Target, a cyanophage baseplate Pam3 plug gp18 domain-containing protein from Methylobacteriaceae: MSGTPQEIPMQPGNRTFGVTLAGKPYLMRQLWNDVADPPFYAIDITPANGDTFADGSTLLAGLPLLTGVDLFGQFGYLGIGGKLVVTSDRDTGEDPTQDGLGVTSRLYFIPD

Starting binder, a 115-residue nanobody (VHH): QLQLVESGGGLVQAGGSMRLSCAASRNILDFEVGWHRQAPGKQRELVAKIMATVLIYADSVKGRFTISRDNTKNTVYLQMNSLKVEDTAVYYCAAVDGLTKDVYWGQGTQVTVSS

Structure prediction before any mutation:
């Protein structure tokens, strides 16, 4: 059964926090990449409590927060069990800005 | 290349309903699609947006407007109920390809709400 979208509460800045996706806990780290041009947010995701993804790995790293795509689209083999998308409240096509993540841009997990 | 054509606008009395259509020249299932509007003398504002199953609405239209998509027709709709004079504007459809970051706009359709 398709699930209802779950908003993942975000805040500006570099942070690590826990999140439950499809009933399983993860740690999510968000980092602002100010070396890139243009700058952007990326996230790392690891299963919590010493757990692993379905393929036995422990880290999905460097996933850029870009609007218009399923951020988990090429990672189905990890078994997370849904889609990850980001979108702006202000404009169509706007990626998260440094101060806008969790303010004008929102992250959603959509269970399978 | 993607073309978007809005239709369904016109004159309606306050309290009435209207449905706008945004027809795409090809499949836009994986696109972020939004309705924007611009009233005379005002800045363009987001009205409603759909991406996958996520729906976003401006506070001014929540509960009155509904965005939806028919993927078999490559069309996104905006159902507008309980229309008010302040909803008068040109309504534009926009779509973005998240991979290329290309943004596509339609020509707009006029909605006029009379009291």
């Amino acid at each position: 059964m398709s699930g209802t979208p779950q908003e993942i509460p975000m805040q500006p800045g570099n942070r690590t926090f826990g999140v439950t996706l499809a009933g399983k806990p993860y740690l999510m780290r968000q980092l602002w990449n100010d070396v890139a041009d243009p700058p952007f947010y990326a996230i790392d995701i690891t299963p919590a409590n010493g757990d692993t993804f379905a393929d036995g790995s422990t880290l999905l790293a460097g996933l850029p927060l870009l609007t218009g795509v399923d951020l988990f689209g090429q990672f189905g083999y990890l078994g997370i069990g849904g889609k990850l998308v980001v979108t702006s409240d202000r404009d169509t096509g706007e990626d998260p800005t440094q101060d806008g993540l969790g303010v004008t841009s929102r992250l959603y997990f959509i269970p399978d | 290349q993607l073309q978007l054509v809005e239709s369904g606008g016109g004159l309606v009395q306050a309290g009435g309903s209207m449905r706008l259509s945004c027809a795409a020249s090809r499949n836009i299932l994986d696109f972020e699609v939004g309705w924007h509007r611009q009233a005379p003398g005002k800045q363009r504002e987001l009205v409603a947006k759909i991406m996958a199953t996520v729906l976003i609405y401006a506070d001014s239209v929540k509960g009155r407007f509904t965005i939806s998509r028919d993927n078999t027709k490559n069309t996104v709709y905006l159902q507008m109920n309980s229309l008010k004079v302040e909803d008068t504007a040109v309504y534009y459809c926009a779509a973005v390809d998240g991979l290329t970051k290309d943004v596509y706009w339609g020509q707009g359709t006029q909605v006029t709400v009379s009291s």

The site comprised target strands bearing V85, T87, Y108 and I110, the target loops L66–D70 and D89–D95, and the N-terminal segment around P5. In the starting model, the binder's CDR2 lay over the strands, CDR1 and CDR3 reached both loops, and framework residues met target R90–T92. Numbering is sequential along each chain and follows no antibody scheme. All structures and changes in binding were predicted rather than measured. Each variant was made from, and compared with, the best design up to that point, termed the baseline.

The predicted binding outlook for A52F was neutral. In CDR2, alanine had only grazed target I110, whereas phenylalanine packed against target D70, K83, V85 and I110. Binder E32 and K49, however, lost their hydrogen bonds to target T87, which may have offset the added packing. The starting design remained the baseline.

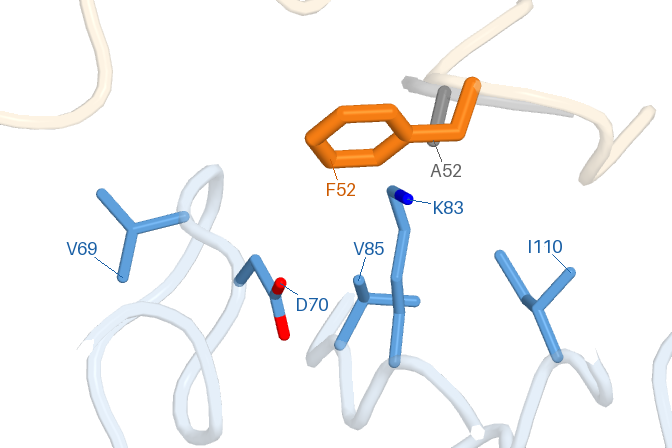
A52F near target V69, D70, K83, V85 and I110, with the old side chain gray, the new one orange and target residues blue. Only one of the repeated predictions is pictured each time, with dashes for its possible hydrogen bonds; the text follows the consensus of the predictions, so the two can differ.

V96F was predicted to bind far more tightly than the baseline. This CDR3 valine had rested on target T92 and G93; phenylalanine kept both and reached target T67 and G68. A broad ring lying across both glycine-containing loops probably outweighed the loss of the binder's E32 and K49 hydrogen bonds to target T87 and its H36 packing on target D91. V96F was carried forward.

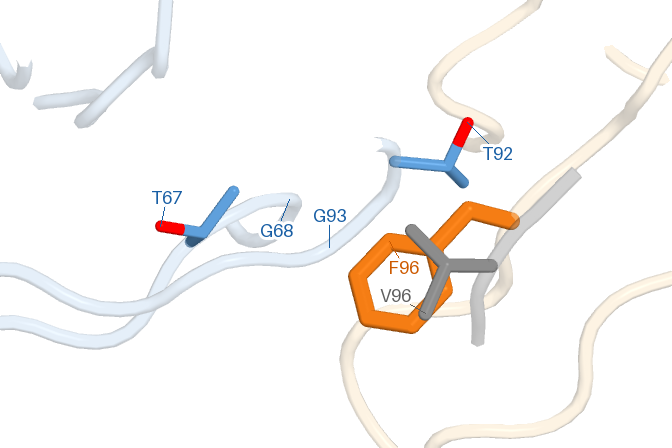
V96F with target T67, G68, T92 and G93.

Against the target, M51L made for a better predicted binder. Leucine kept the CDR2 contacts with target G68 and V85 but gave up V69, while binder E32 and K49 regained their hydrogen bonds to target T87. The shorter, less flexible side chain may have left its polar neighbors better placed. M51L joined the baseline.

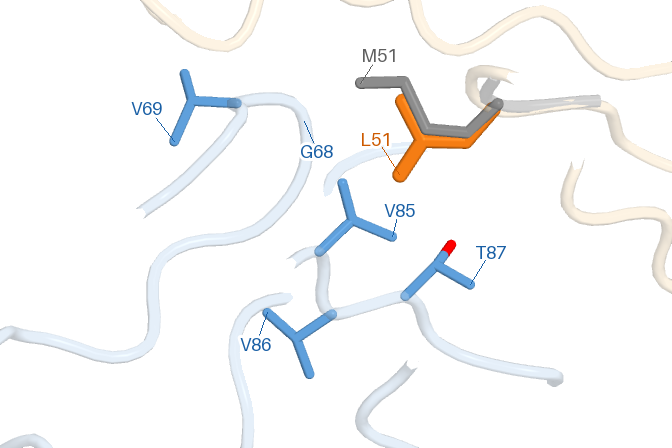
M51L with target G68, V69 and V85–T87.

Evaluated on this baseline, A52F helped predicted binding and was retained. The ring again replaced a marginal contact with packing on target D70, K83, V85 and I110. This time the hydrogen bonds to target T87 survived, although binder E32 stopped packing on target T92. The ring's value thus appeared to depend on the substitutions already present.

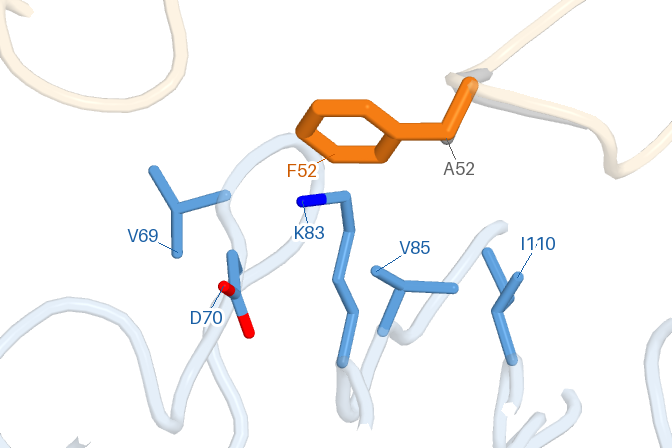
A52F with target V69, D70, K83, V85 and I110.

The K101R variant was modelled as a far better binder than the baseline. In CDR3, arginine preserved lysine's salt bridge with target D95 and added a hydrogen bond to the backbone of target T67. Binder E32 also traded its bond to target T87 for bonds to T67 and the G68 backbone. The guanidinium group, with several donors, probably served to tie the two target loops to CDR3. K101R was adopted.

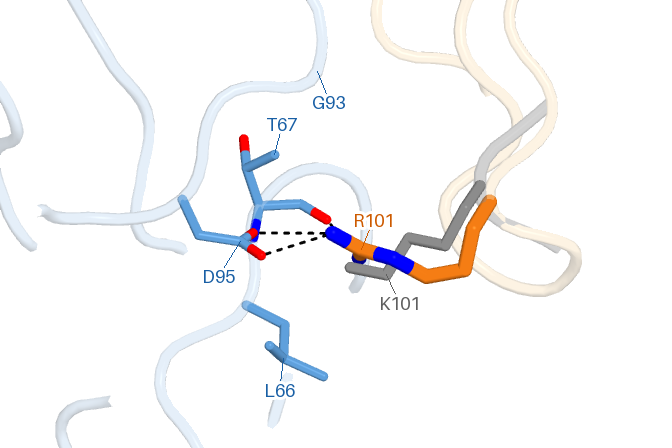
K101R with target L66, T67, G93 and D95.

For G98T, predicted binding went down, and glycine was kept. This CDR3 position had only brushed target T67–V69. Threonine packed on target G68, but binder E32 turned back to target T87, losing its bonds to T67 and G68. A side chain branched so near the backbone may have crowded that loop.

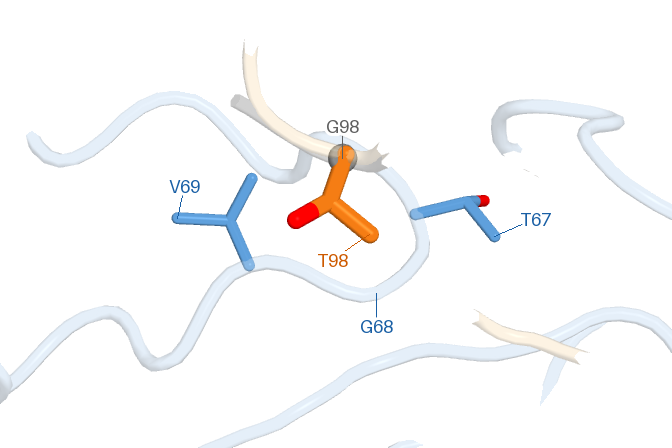
G98T with target T67, G68 and V69.

The computed outlook for F96Y was neutral, so phenylalanine stayed. Both rings lay against target T67, G68 and G93, and the added hydroxyl found no hydrogen-bond partner on the target. This suggested that the ring itself was the useful feature.

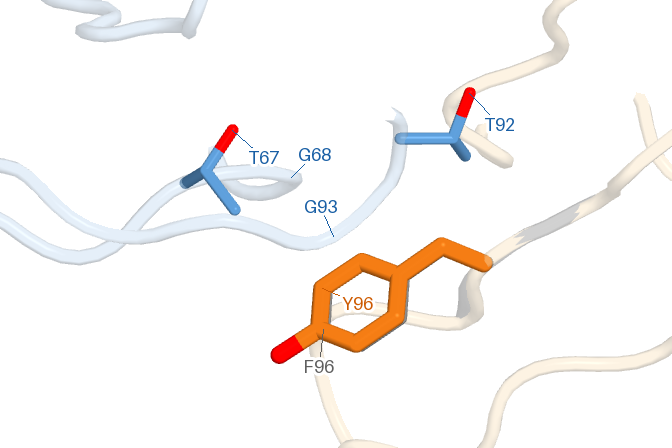
F96Y with target T67, G68, T92 and G93.

L51P was predicted to bind far more loosely than the baseline and was discarded. Proline touched target T87 in place of G68 and V85, and binder E32 lost its bonds to target T67 and G68. With a constrained backbone and no amide hydrogen, proline may have distorted CDR2 beyond what new contacts elsewhere could repay.

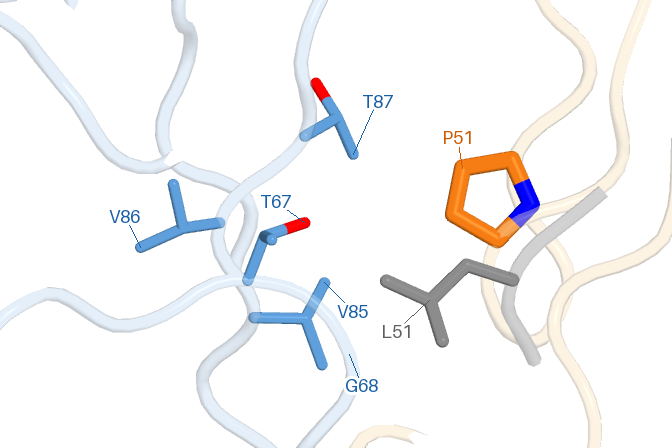
L51P with target T67, G68 and V85–T87.

Against the target, E32S made for a worse predicted binder and was not kept. The CDR1 glutamate had hydrogen-bonded to target T67 and the backbones of G68 and G93, and packed on T92. Serine, apparently too short to span these loops, only skimmed target G68 and T92. Binder K49 also lost its hold on target T87.

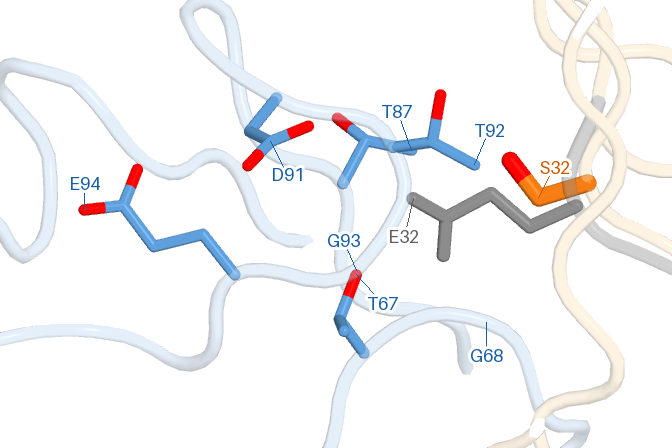
E32S with target T67, G68, T87 and D91–E94.

When evaluated, T53S neither helped nor hurt predicted binding, and the baseline stood. In CDR2, serine still packed on target P5 but lost threonine's packing and backbone hydrogen bond at target G3. Contacts so near the target's terminus may have contributed little.

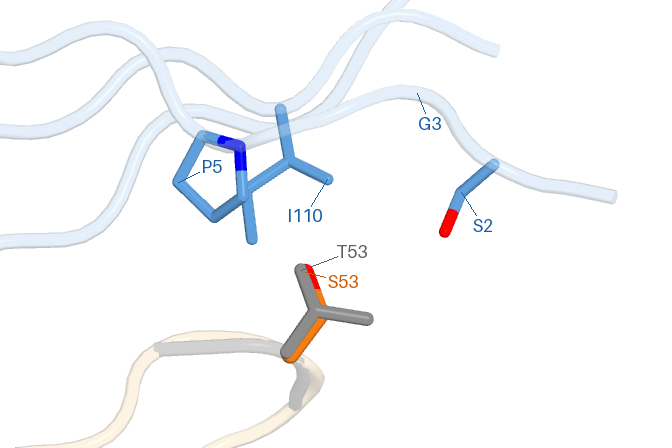
T53S with target S2, G3, P5 and I110.

The L99K variant was modelled as binding about as well as the baseline and was not adopted. The CDR3 leucine had packed on target V69, which lysine scarcely reached, suggesting that this hydrophobic contact was dispensable.

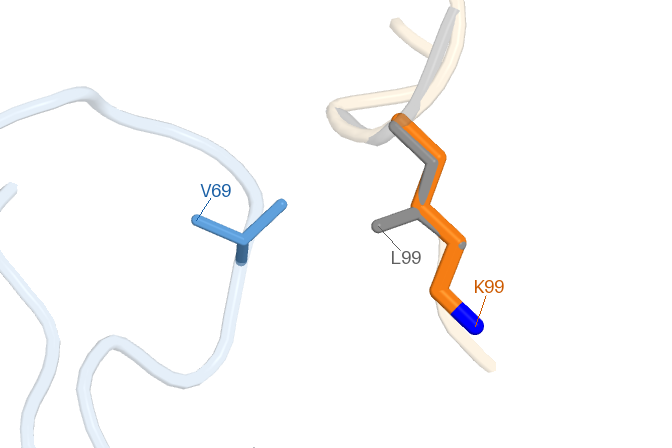
L99K with target V69.

For T53N, predicted binding was flat, and threonine remained. Asparagine kept the hydrogen bond to the target G3 backbone and the contact with P5, losing only the packing on G3. As with serine, a small polar residue touching target P5 seemed sufficient.

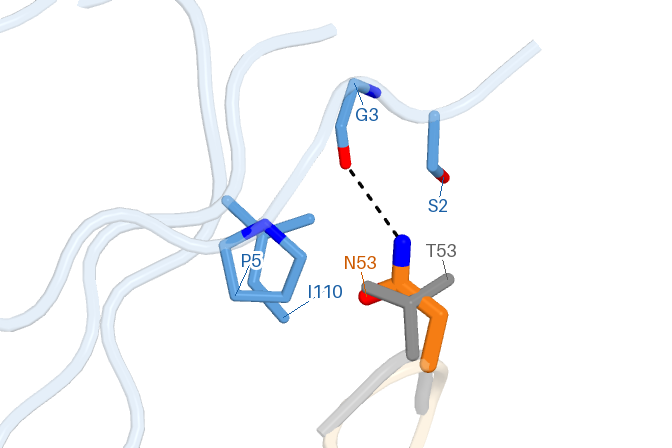
T53N with target S2, G3, P5 and I110.

The predicted outlook for E32H was strongly negative, and it was rejected. Histidine packed on target T87 but made none of glutamate's hydrogen bonds. Binder H36, L46 and K49 also lost contacts with target D91, R90 and T87, respectively. Like serine, it failed to bridge the loops, and its rigid ring may have further disturbed the neighboring interface.

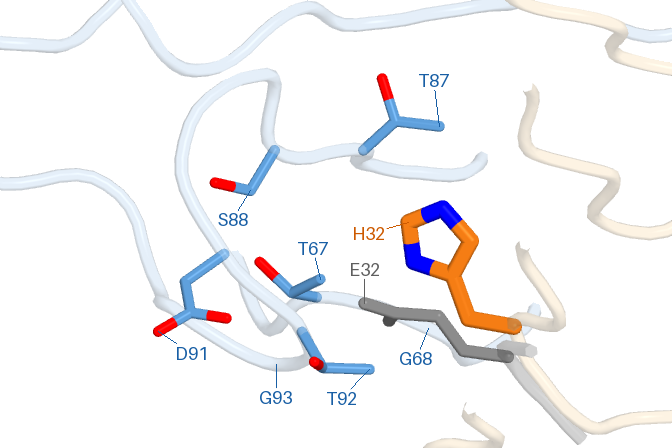
E32H with target T67, G68, T87, S88 and D91–G93.

R101I was expected to bind more loosely than the baseline, so arginine stayed. Isoleucine made no lasting target contact, forfeiting both the salt bridge to target D95 and the bond to the T67 backbone. This was consistent with a need for length, positive charge and hydrogen-bond donors.

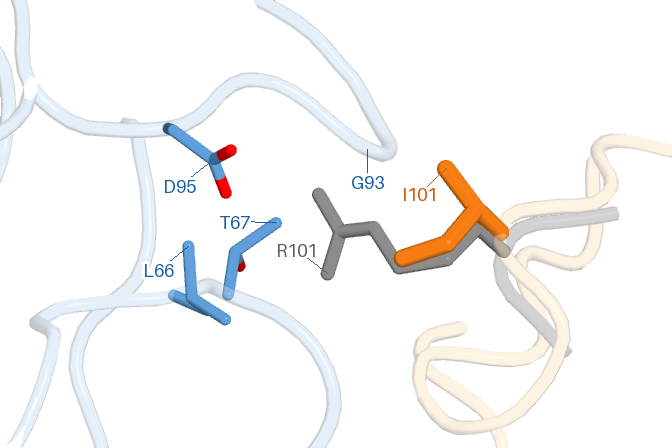
R101I with target L66, T67, G93 and D95.

Against the target, V54L made for a worse predicted binder and was dropped. The CDR2 valine had fitted against target P5, Y108 and I110. Leucine lost the last of these, and binder E32 lost its bonds to target T67 and G68. Despite some new packing elsewhere, the longer side chain may have shifted how the binder sat.

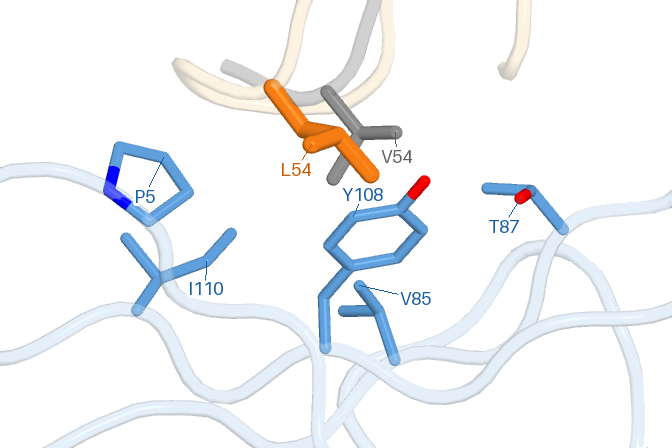
V54L with target P5, V85, T87, Y108 and I110.

On evaluation, F96I hurt predicted binding and was not retained. Isoleucine touched target G93 but no longer T67 or G68. Together with valine and tyrosine, it suggested that an aromatic ring could span both loops where a branched aliphatic side chain could not.

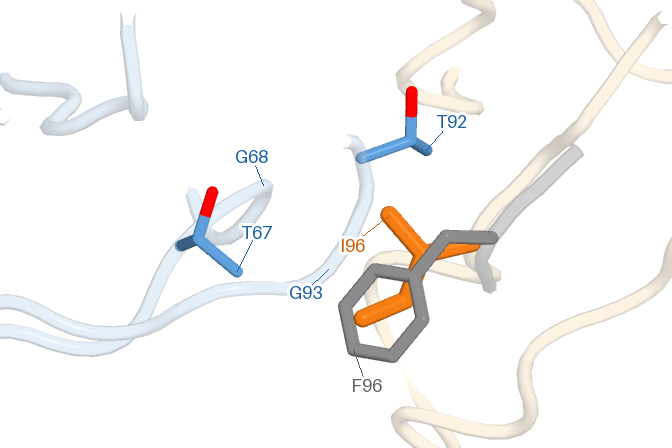
F96I with target T67, G68, T92 and G93.

The G98Q variant was computed to be as good a binder as the baseline, which was unchanged. Glutamine turned glycine's glancing contact with target V69 into packing and, unlike threonine, spared the hydrogen bonds of binder E32. The position therefore seemed to tolerate a flexible side chain unbranched at the β-carbon.

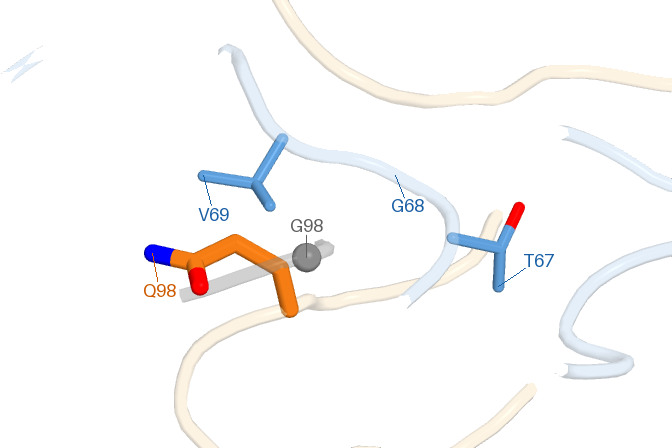
G98Q with target T67, G68 and V69.

For G34K, predicted binding fell sharply, and glycine was kept. This CDR1 glycine had lain at the edge of contact with target T92. Lysine hydrogen-bonded to the backbones of target S88 and R90, and binder K49 gained a salt bridge with target D89, but binder E32 lost its contacts with target T67, G68 and T92. Accommodating a long, charged side chain here probably cost more than the new bonds returned.

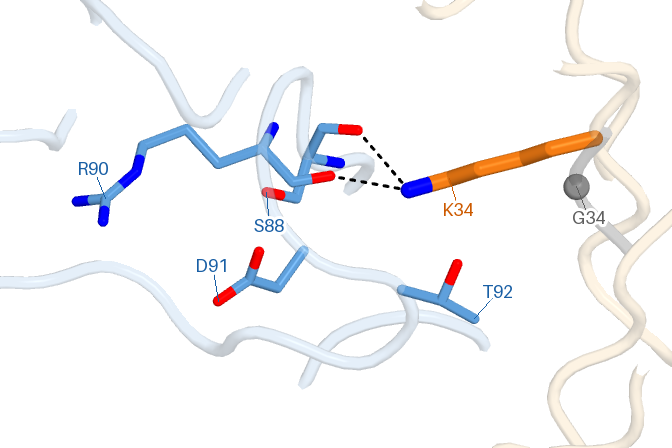
G34K with target S88, R90, D91 and T92.

The predicted outlook for L55I was neutral, and leucine stayed. Neither residue at this CDR2 position engaged the target steadily, which probably explained the indifference. Neighboring binder I56 lost its packing on target T87 without evident cost.

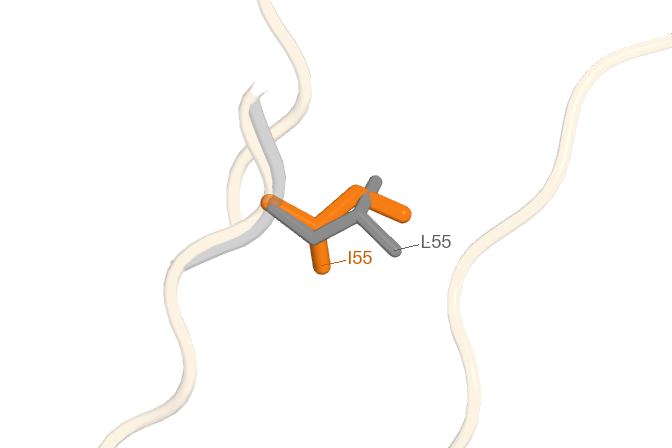
L55I, with no target residue close enough to be drawn.

The best design overall carried M51L/A52F/V96F/K101R. It was predicted to bind far better than the start, and its interface was modelled with confidence.

Final binder: QLQLVESGGGLVQAGGSMRLSCAASRNILDFEVGWHRQAPGKQRELVAKILFTVLIYADSVKGRFTISRDNTKNTVYLQMNSLKVEDTAVYYCAAFDGLTRDVYWGQGTQVTVSS

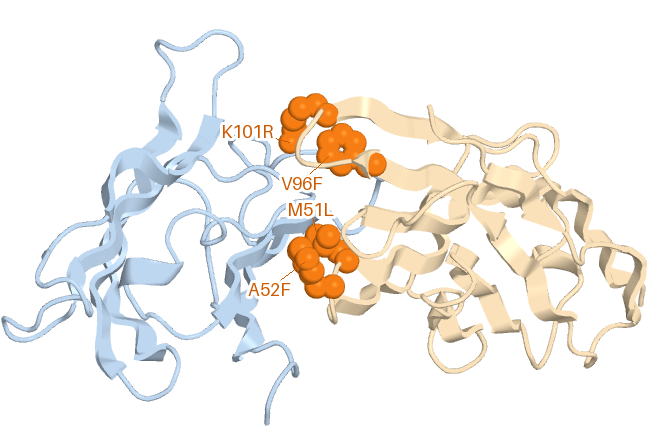
The final complex, with the target pale blue, the binder pale orange and the side chains that differ from the start as orange spheres.

Taken together, the predictions favored a binder that engaged both target loops at once through three positions: glutamate at 32 to accept hydrogen bonds from target T67, G68 and G93; an aromatic ring at 96 to cover the same residues; and arginine at 101 to link target D95 with the T67 backbone. Over the target strands, they favored closely fitted hydrophobic side chains in CDR2, namely L51, V54 and, once L51 and F96 were present, F52. Binder H36 and K49 supplied further hydrogen bonds but were never varied, while positions 53, 55 and 99 tolerated the substitutions tried. The predictions disfavored serine or histidine at binder position 32, lysine in place of G34, proline at 51, the longer leucine at 54, aliphatic residues at 96 or 101, and β-branched threonine at 98. Several of these added contacts yet broke the hydrogen bonds of binder E32 to target T67 and G68, which appeared more valuable than what replaced them.